Researcher: The target is osmotically inducible protein OsmC, from the Terrabacteria group.

Target sequence: MKADTINMTFENGFVGEMETPKGTVKIGSQEQGVAPYHMLFGALGSCFYATFLSVSDKMRLTFDKAEIEVSGTKRDQSPATLEQVNMTLVVYNPSNEEKLRKAAQLGARHCSIHETVSKVANIDLEVIFK

Starting minibinder: SRRERIRELLDEAEDLVNELIDLVERGASDAALDSIEDRLDVLIAEAFFALKLAKKVDDEDYSDIEARLDRVQDRLDAAEAEIRRQQ

Folding the sequences together gives this model.
Amino acid sequence: MKADTINMTFENGFVGEMETPKGTVKIGSQEQGVAPYHMLFGALGSCFYATFLSVSDKMRLTFDKAEIEVSGTKRDQSPATLEQVNMTLVVYNPSNEEKLRKAAQLGARHCSIHETVSKVANIDLEVIFK
Amino acid sequence: SRRERIRELLDEAEDLVNELIDLVERGASDAALDSIEDRLDVLIAEAFFALKLAKKVDDEDYSDIEARLDRVQDRLDAAEAEIRRQQ
Repeated sequence: MKADTINMTFENGFVGEMETPKGTVKIGSQEQGVAPYHMLFGALGSCFYATFLSVSDKMRLTFDKAEIEVSGTKRDQSPATLEQVNMTLVVYNPSNEEKLRKAAQLGARHCSIHETVSKVANIDLEVIFK
Repeated sequence: SRRERIRELLDEAEDLVNELIDLVERGASDAALDSIEDRLDVLIAEAFFALKLAKKVDDEDYSDIEARLDRVQDRLDAAEAEIRRQQ
């Protein structure tokens, strides 16, 4: 199965744009520009949420909203590859805390970007209910 | 094939939900019930994501597999509701 092709255009400097099917993302040292690790962590967090939501829906669970924090550390080397990632999922007004915790664990297990990043970094997941 | 793989997962899940229902009827320990529930959650998720992939890449009708997966989830939900009623 083939992943979507993504195109980027840059000026002579770290200022550019990434074209997506639904719009443009600004990249680099400019207002509203994202850095490479913003995109990497954003991809991980959003992929995880999508699989978590799918499992939760299949398990017929509900909640009002969710928040995700992704942080990590890079190796002290060159290149500084990713060593540790910490993901925190906050789930508001859960229908079933125990089952939603299992859904989050299964969501991480079935997230393709999580599996991809795990080849180089340790990824810890914490789930909090409010 | 993808279909055969999903059928294998569903066969195992069906066997486990049958076992879970039997254990509930016989008053098995919470630990025994929890172990089977956990395994069922894993199998159903595996089948669910395998089915999502198969529907994307195969030009086949998977409605029979979808219905079977839904029935396994329904039976698990019913067994778990019975467990809660007994507690």

Modeller: Every structure and change in binding described here is a computed prediction, not a measurement.

Researcher: The first mutant pairs Asp38Gln with Gln73Leu. Binder Asp38, on helix 2, forms a salt bridge with target Lys102, and Gln73, on helix 3, rests against target Arg60. What happens?

Modeller: It is predicted to bind more weakly, so the starting design remains the parent. Gln38 finds no lasting partner, and Leu73 lies against target Lys58. Binder Asp41 also loses its bridge to Lys102, and binder Ile44 leaves Lys58. Less charge pairing at Lys102 may be the cost, though the swaps cannot be separated.

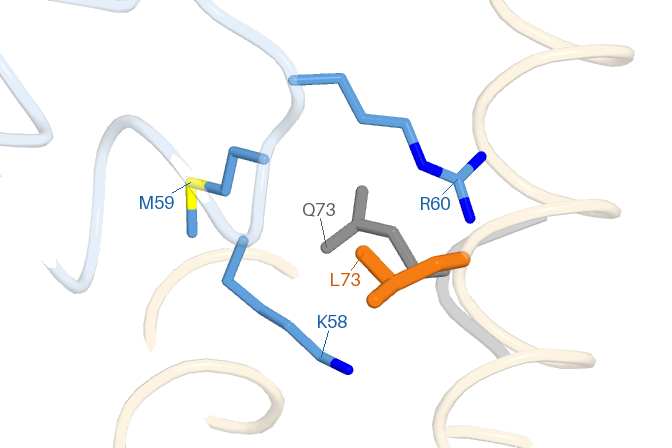
Gln73Leu near target Lys58, Met59 and Arg60, with the old side chain gray, the new one orange and target residues blue. Here and below, any dashes link polar atoms that lie close in one sampled model; the text follows the consensus of the predictions, so the two can differ.

Researcher: What about Asp41Gln with Ile44Met, both on helix 2? Binder Asp41 bridges target Lys99 and Lys102, while Ile44 touches target Lys58.

Modeller: This ranks worse than the parent. Gln41 hydrogen-bonds to the backbone of Lys99 and leans on Lys102, and Met44 reaches target Met59. Binder Asp38 comes near the like-charged target Glu98, and binder Leu53 leaves target Met1. A neutral amide may be a poor substitute for an acid between lysines.

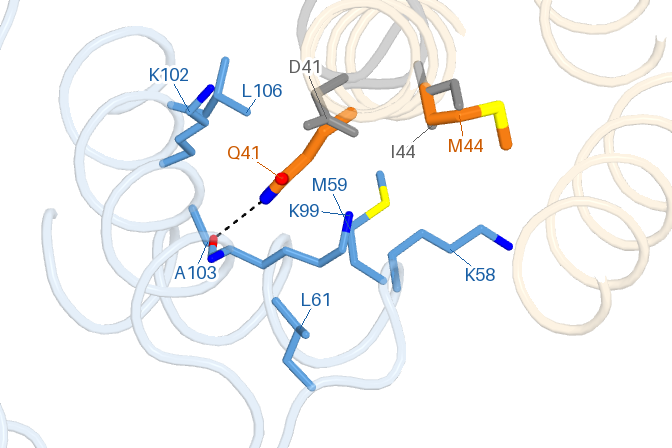
Asp41Gln and Ile44Met among target Lys58, Met59, Lys99 and Lys102.

Researcher: And Val57Leu with Glu80Asp? Binder Val57 only grazes target Met1, and Glu80, on helix 3, bridges target Lys99.

Modeller: Predicted binding is essentially unchanged, and the parent stays. Leu57 still just grazes Met1, the shorter Asp80 hardly reaches Lys99, and binder Asp34 sits near target Glu98. The bridge from position 80 seems dispensable here.

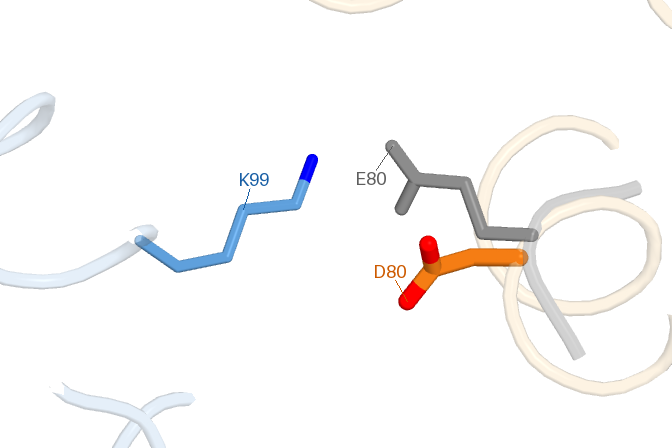
Glu80Asp beside target Lys99.

Researcher: Take Ala45Gln with Glu46Trp, in the middle of helix 2. Binder Ala45 touches target Leu106, and Glu46 pairs with target Arg109.

Modeller: The mutant ranks far worse. It has no reliably predicted placement on the target, so its contacts cannot be read. Putting a polar group against a leucine could hurt, as could trading an arginine's acidic partner for a bulky ring.

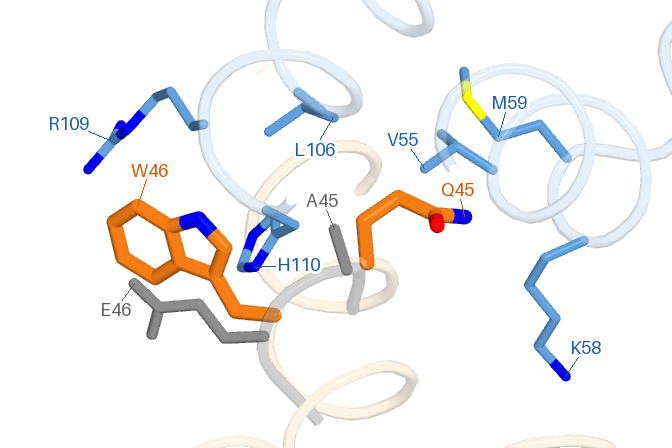
Ala45Gln and Glu46Trp with target Val55, Leu106, Arg109 and His110.

Researcher: How does Phe48Gln fare alone? The binder's ring lies against target Ser54 and Lys58.

Modeller: It ranks level with the parent and is not kept. Gln48 hydrogen-bonds to the side chain and backbone of Ser54 and still touches Lys58. Binder Asp41 gains contact with target Met59, while binder Ile44 leaves Lys58. Polar bonds apparently make up for the ring at this spot.

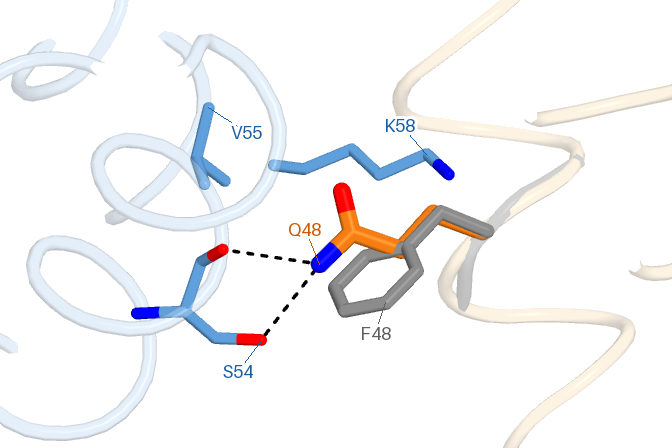
Phe48Gln next to target Ser54, Val55 and Lys58.

Researcher: What of Val72Ile? Binder Val72, on helix 3, has no lasting contact with the target.

Modeller: The prediction hardly moves. Ile72 makes no steady contact either, so its extra carbon probably has nothing to offer the interface.

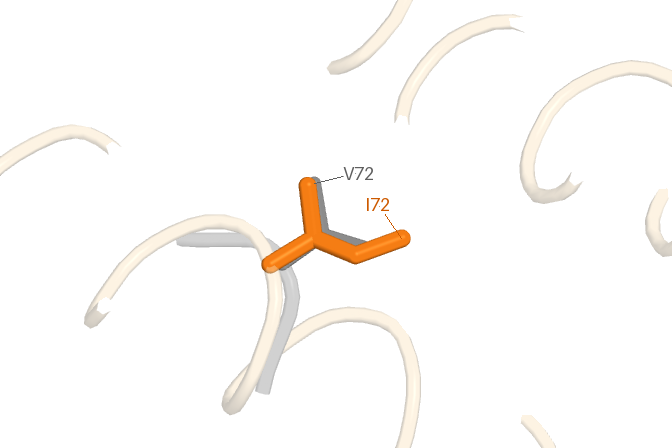
Val72Ile, with no target residue close enough to draw.

Researcher: Consider Val42Thr with Glu46Asp on helix 2. Binder Val42 brushes target Leu106 and Arg109, and Glu46 bridges that arginine.

Modeller: This mutant is predicted to bind more tightly and becomes the parent. Thr42 hydrogen-bonds to target Lys102 and sits against Leu106. Asp46 keeps the Arg109 bridge while touching and hydrogen-bonding to target His110. Binder Asp38 and Asp41 settle against Lys102, although Asp41 loses its bridge there and binder Asp34 nears target Glu98. Threonine offers both a hydroxyl and a methyl, which plausibly suits a spot between lysine and leucine, but either swap could supply the gain.

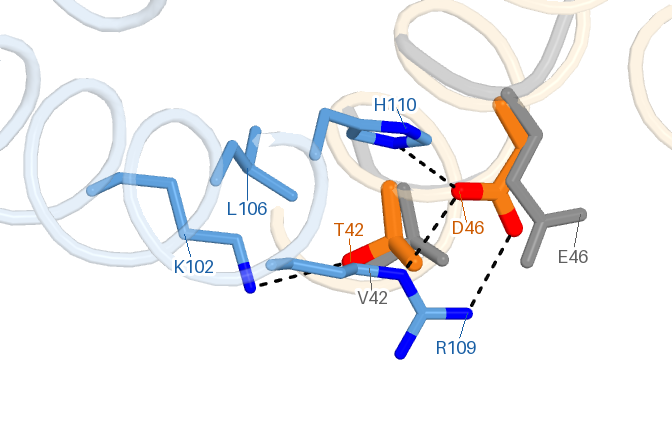
Val42Thr and Glu46Asp facing target Lys102, Leu106, Arg109 and His110.

Researcher: And Glu12Gln? Binder Glu12 is on helix 1, with no regular target partner.

Modeller: It ranks about the same, leaving the parent in place. Gln12 has no partner either, though binder Lys56 picks up contact with target Met1. This charge appears too remote to matter.

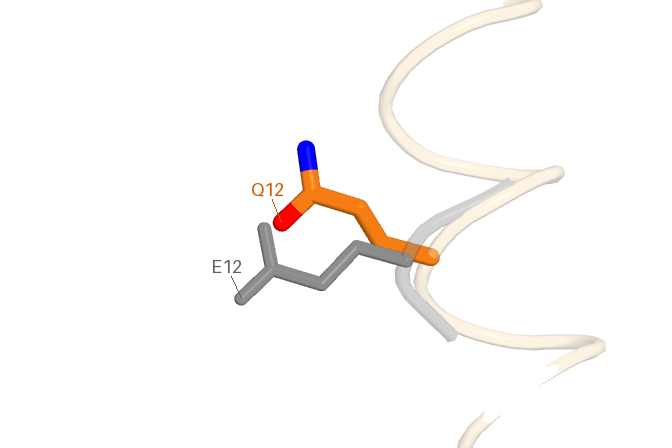
Glu12Gln, with no target residue within drawing range.

Researcher: What comes of Phe49Met with Glu80Trp? Binder Phe49, on helix 2, covers a patch around target Thr51, Val55 and His110, and Glu80 bridges target Lys99.

Modeller: Weaker binding is predicted. Met49 holds on to His110 alone, and Trp80 lies against Lys99 without a charge to pair with it. Binder Glu37 now bridges Lys99, and binder Lys52 hydrogen-bonds to target Ser54. Since losing the bridge from position 80 was tolerated earlier, the missing ring is the likelier cause, though tryptophan's bulk could contribute.

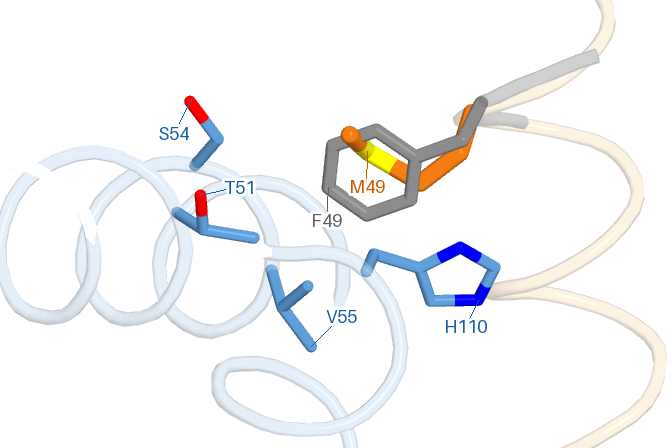
Phe49Met by target Thr51, Ser54, Val55 and His110.

Researcher: How about Ala45Ile alone? The binder's small alanine touches just target Leu106.

Modeller: It ranks better, and Ile45 is carried forward in the new parent. The isoleucine keeps Leu106 and reaches target Val55, Lys58 and Met59, while binder Asp77 gains contact with target Arg60. This gain belongs to one swap. The branched hydrocarbon probably fills a largely nonpolar hollow that alanine leaves partly empty.

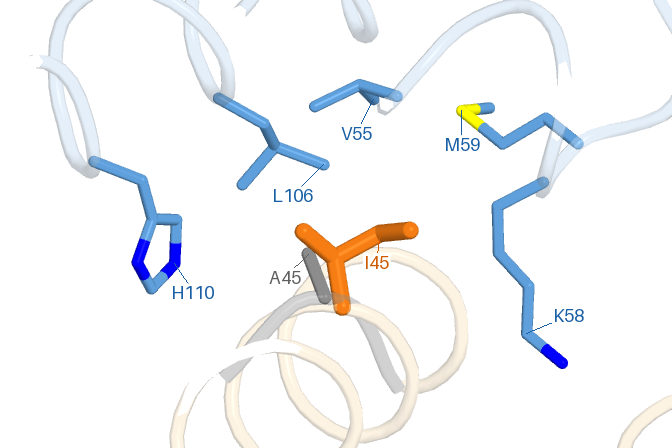
Ala45Ile among target Val55, Lys58, Met59 and Leu106.

Researcher: Now Ile45Lys with Phe49Ala. Binder Ile45 has those contacts, and Phe49, one helical turn along, lies on target Thr51, Val55 and His110.

Modeller: Predicted binding is far weaker, and no trustworthy arrangement of the complex emerges. Lysine would bring a positive charge into a greasy site bordered by target Lys58, and alanine would leave the neighbouring patch uncovered. Together they probably dismantle the nonpolar centre of the interface.

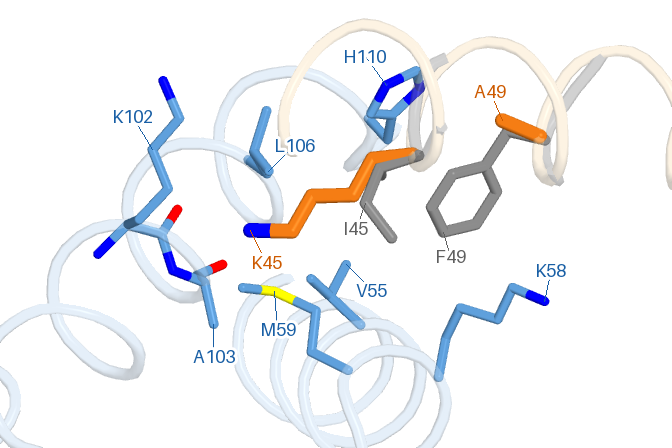
Ile45Lys and Phe49Ala laid onto the parent's pose, near target Val55, Lys58, Met59, Leu106 and His110.

Researcher: What about Thr42Asp with Phe49Asn? Binder Thr42 hydrogen-bonds to target Lys102 and touches target Leu106, and Phe49 covers its usual patch.

Modeller: That ranks far worse. Asp42 bridges Lys102 but gives up Leu106, and Asn49 touches only target His110. Binder Lys52 bonds to target Ser54, while binder Asp38 and Asp77 lose close packing with target Lys102 and Arg60, respectively. The new salt bridge apparently cannot repay the lost nonpolar contact.

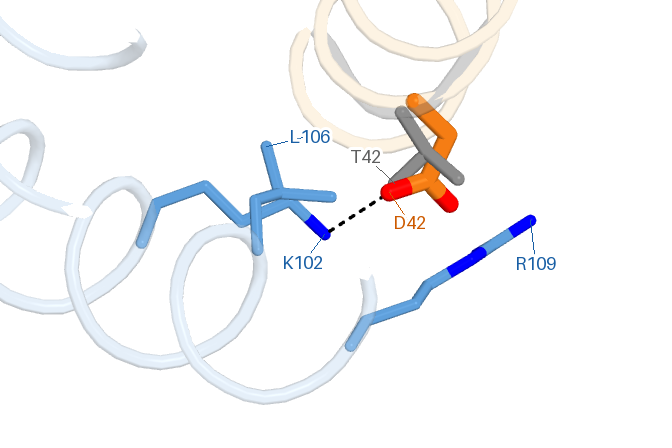
Thr42Asp beside target Lys102, Leu106 and Arg109.

Researcher: And Asp41Tyr with Lys52Tyr, both on helix 2? Binder Asp41 bridges target Lys99 and touches target Met59 and Lys102, while Lys52 skims target Ser54.

Modeller: The mutant is expected to bind more weakly than the parent. Tyr41 lies against Met59 and Lys99, and Tyr52 finds no steady partner. Binder Gln73 gains hydrogen bonds and packing with target Lys58, but binder Ile45 loses Met59. As with Gln41, the acid's bridge to Lys99 is gone, which may matter, and the ring may also disturb Ile45.

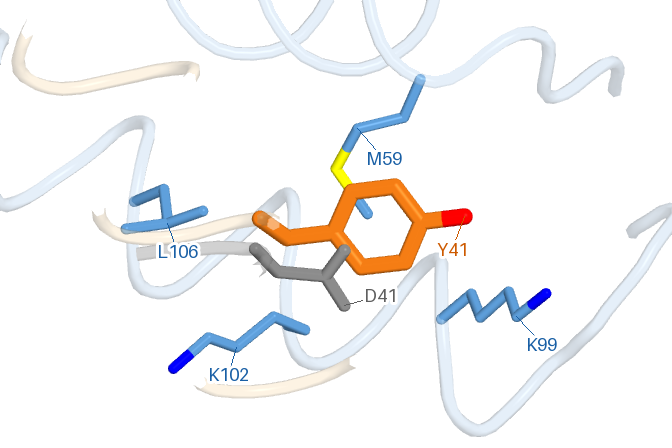
Asp41Tyr with target Met59, Lys99, Lys102 and Leu106.

Researcher: How do Glu37Asp and Gln73His do? Binder Glu37, on helix 2, is only just in reach of target Lys99, and Gln73 brushes target Lys58 and Arg60.

Modeller: There is no real change in rank, so neither is kept. Asp37 bridges Lys99 and His73 rests on Lys58, while binder Asp77 loses its packing against Arg60. Another acid may add little at a lysine already paired with binder Asp41 and Glu80.

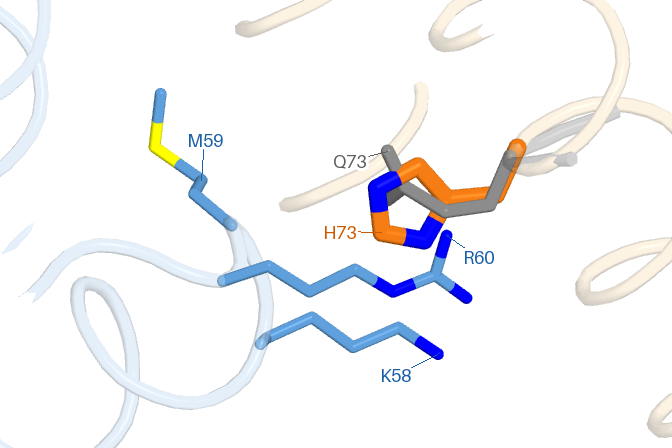
Gln73His near target Lys58, Met59 and Arg60.

Researcher: Take Glu37Ser with Leu51Tyr. Binder Glu37 again only grazes target Lys99, and Leu51, also on helix 2, has no steady target contact.

Modeller: Tighter binding is predicted, making this the parent. Ser37 hydrogen-bonds to Lys99, while Tyr51 still has no lasting partner on the target. Binder Asp41 now nestles against Lys99, binder Lys52 bonds to target Ser54, and binder Gln73 replaces Asp77 in packing against target Arg60. Serine might ease the crowding of acids around Lys99, or tyrosine might act indirectly. The contacts do not settle which.

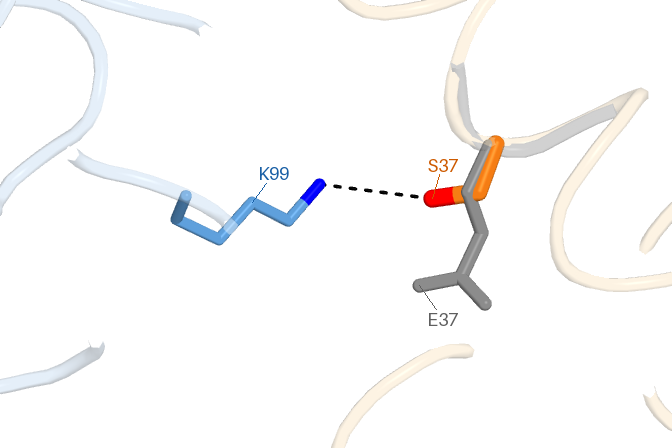
Glu37Ser next to target Lys99.

Researcher: What about Glu8Asp with Glu80Asp? Binder Glu8, on helix 1, lacks a target partner, and Glu80 bridges target Lys99.

Modeller: It ranks alongside the parent, which stays. Asp8 makes no steady contact, Asp80 keeps the bridge this time, and the backbone of binder Leu69 hydrogen-bonds to target Lys58. Either length of acid seems acceptable at position 80.

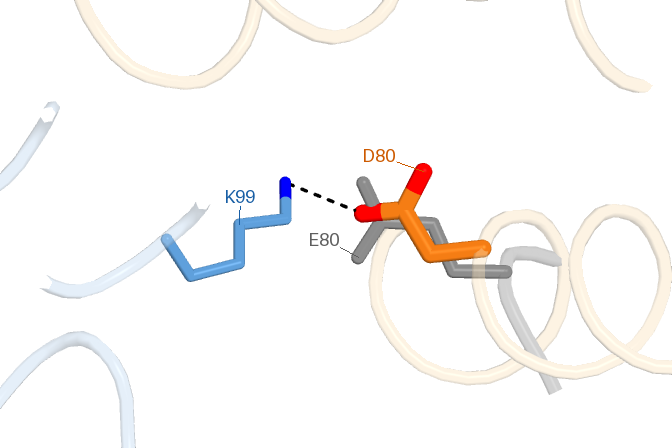
Glu80Asp facing target Lys99.

Researcher: And Arg7Glu on helix 1 with Leu33Lys on helix 2? Neither binder residue is in regular touch with the target.

Modeller: Predicted binding stays about where it is, and the swaps are dropped. Glu7 and Lys33 do not engage the target either, which probably explains why the altered charges have so little effect.

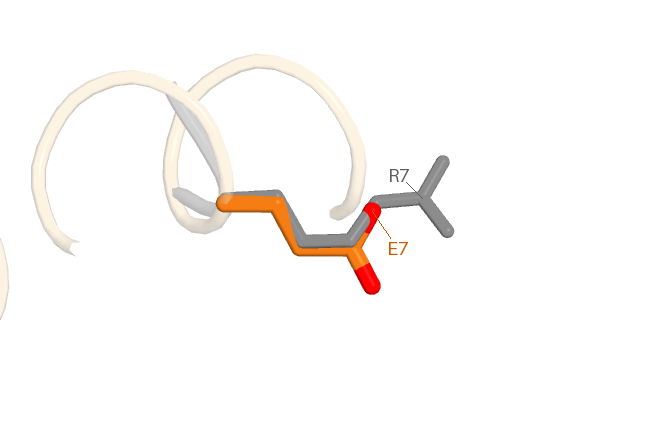
Arg7Glu, with no target residue near enough to show.

Researcher: Which design comes out best overall?

Modeller: The one carrying Glu37Ser, Val42Thr, Ala45Ile, Glu46Asp and Leu51Tyr, all on helix 2. It ranks far better than the start, and its interface is predicted with confidence.

Its sequence: SRRERIRELLDEAEDLVNELIDLVERGASDAALDSISDRLDTLIIDAFFAYKLAKKVDDEDYSDIEARLDRVQDRLDAAEAEIRRQQ

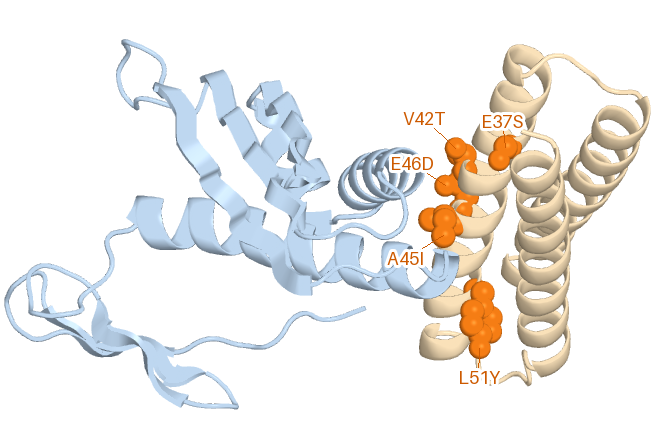
The whole final complex, with the target pale blue, the binder pale orange and side chains that differ from the start as orange spheres.

Researcher: So what does this target want from a binder?

Modeller: The predictions favor a nonpolar centre on helix 2, surrounded by acids and small polar groups. Binder position 45 suits a branched hydrophobic side chain reaching target Val55, Lys58, Met59 and Leu106. Position 49 seems to need its aromatic ring over target Thr51, Val55 and His110. Every mutant replacing it ranks worse, though each also carries another swap.

Around that centre, the favored combination is threonine at binder position 42, serving target Lys102 and Leu106, with aspartate at 46 for target Arg109 and His110. Binder Asp38 and Asp41 pair with target Lys102 and Lys99, and serine at 37 adds a hydrogen bond to Lys99, though its benefit cannot be separated from that of Tyr51. On helix 3, binder Asp70 bridges target Lys58, and Asp74 and Asp77 bridge target Arg60, but none of these is varied.

Binder position 48 tolerates glutamine, position 80 accepts either acid, and the swaps on helix 1 make little difference. What the predictions suggest avoiding is a polar or charged side chain at 45, loss of the ring at 49, removal of the acids at 38, 41 or 46, and any new salt bridge that comes at the expense of the nonpolar centre.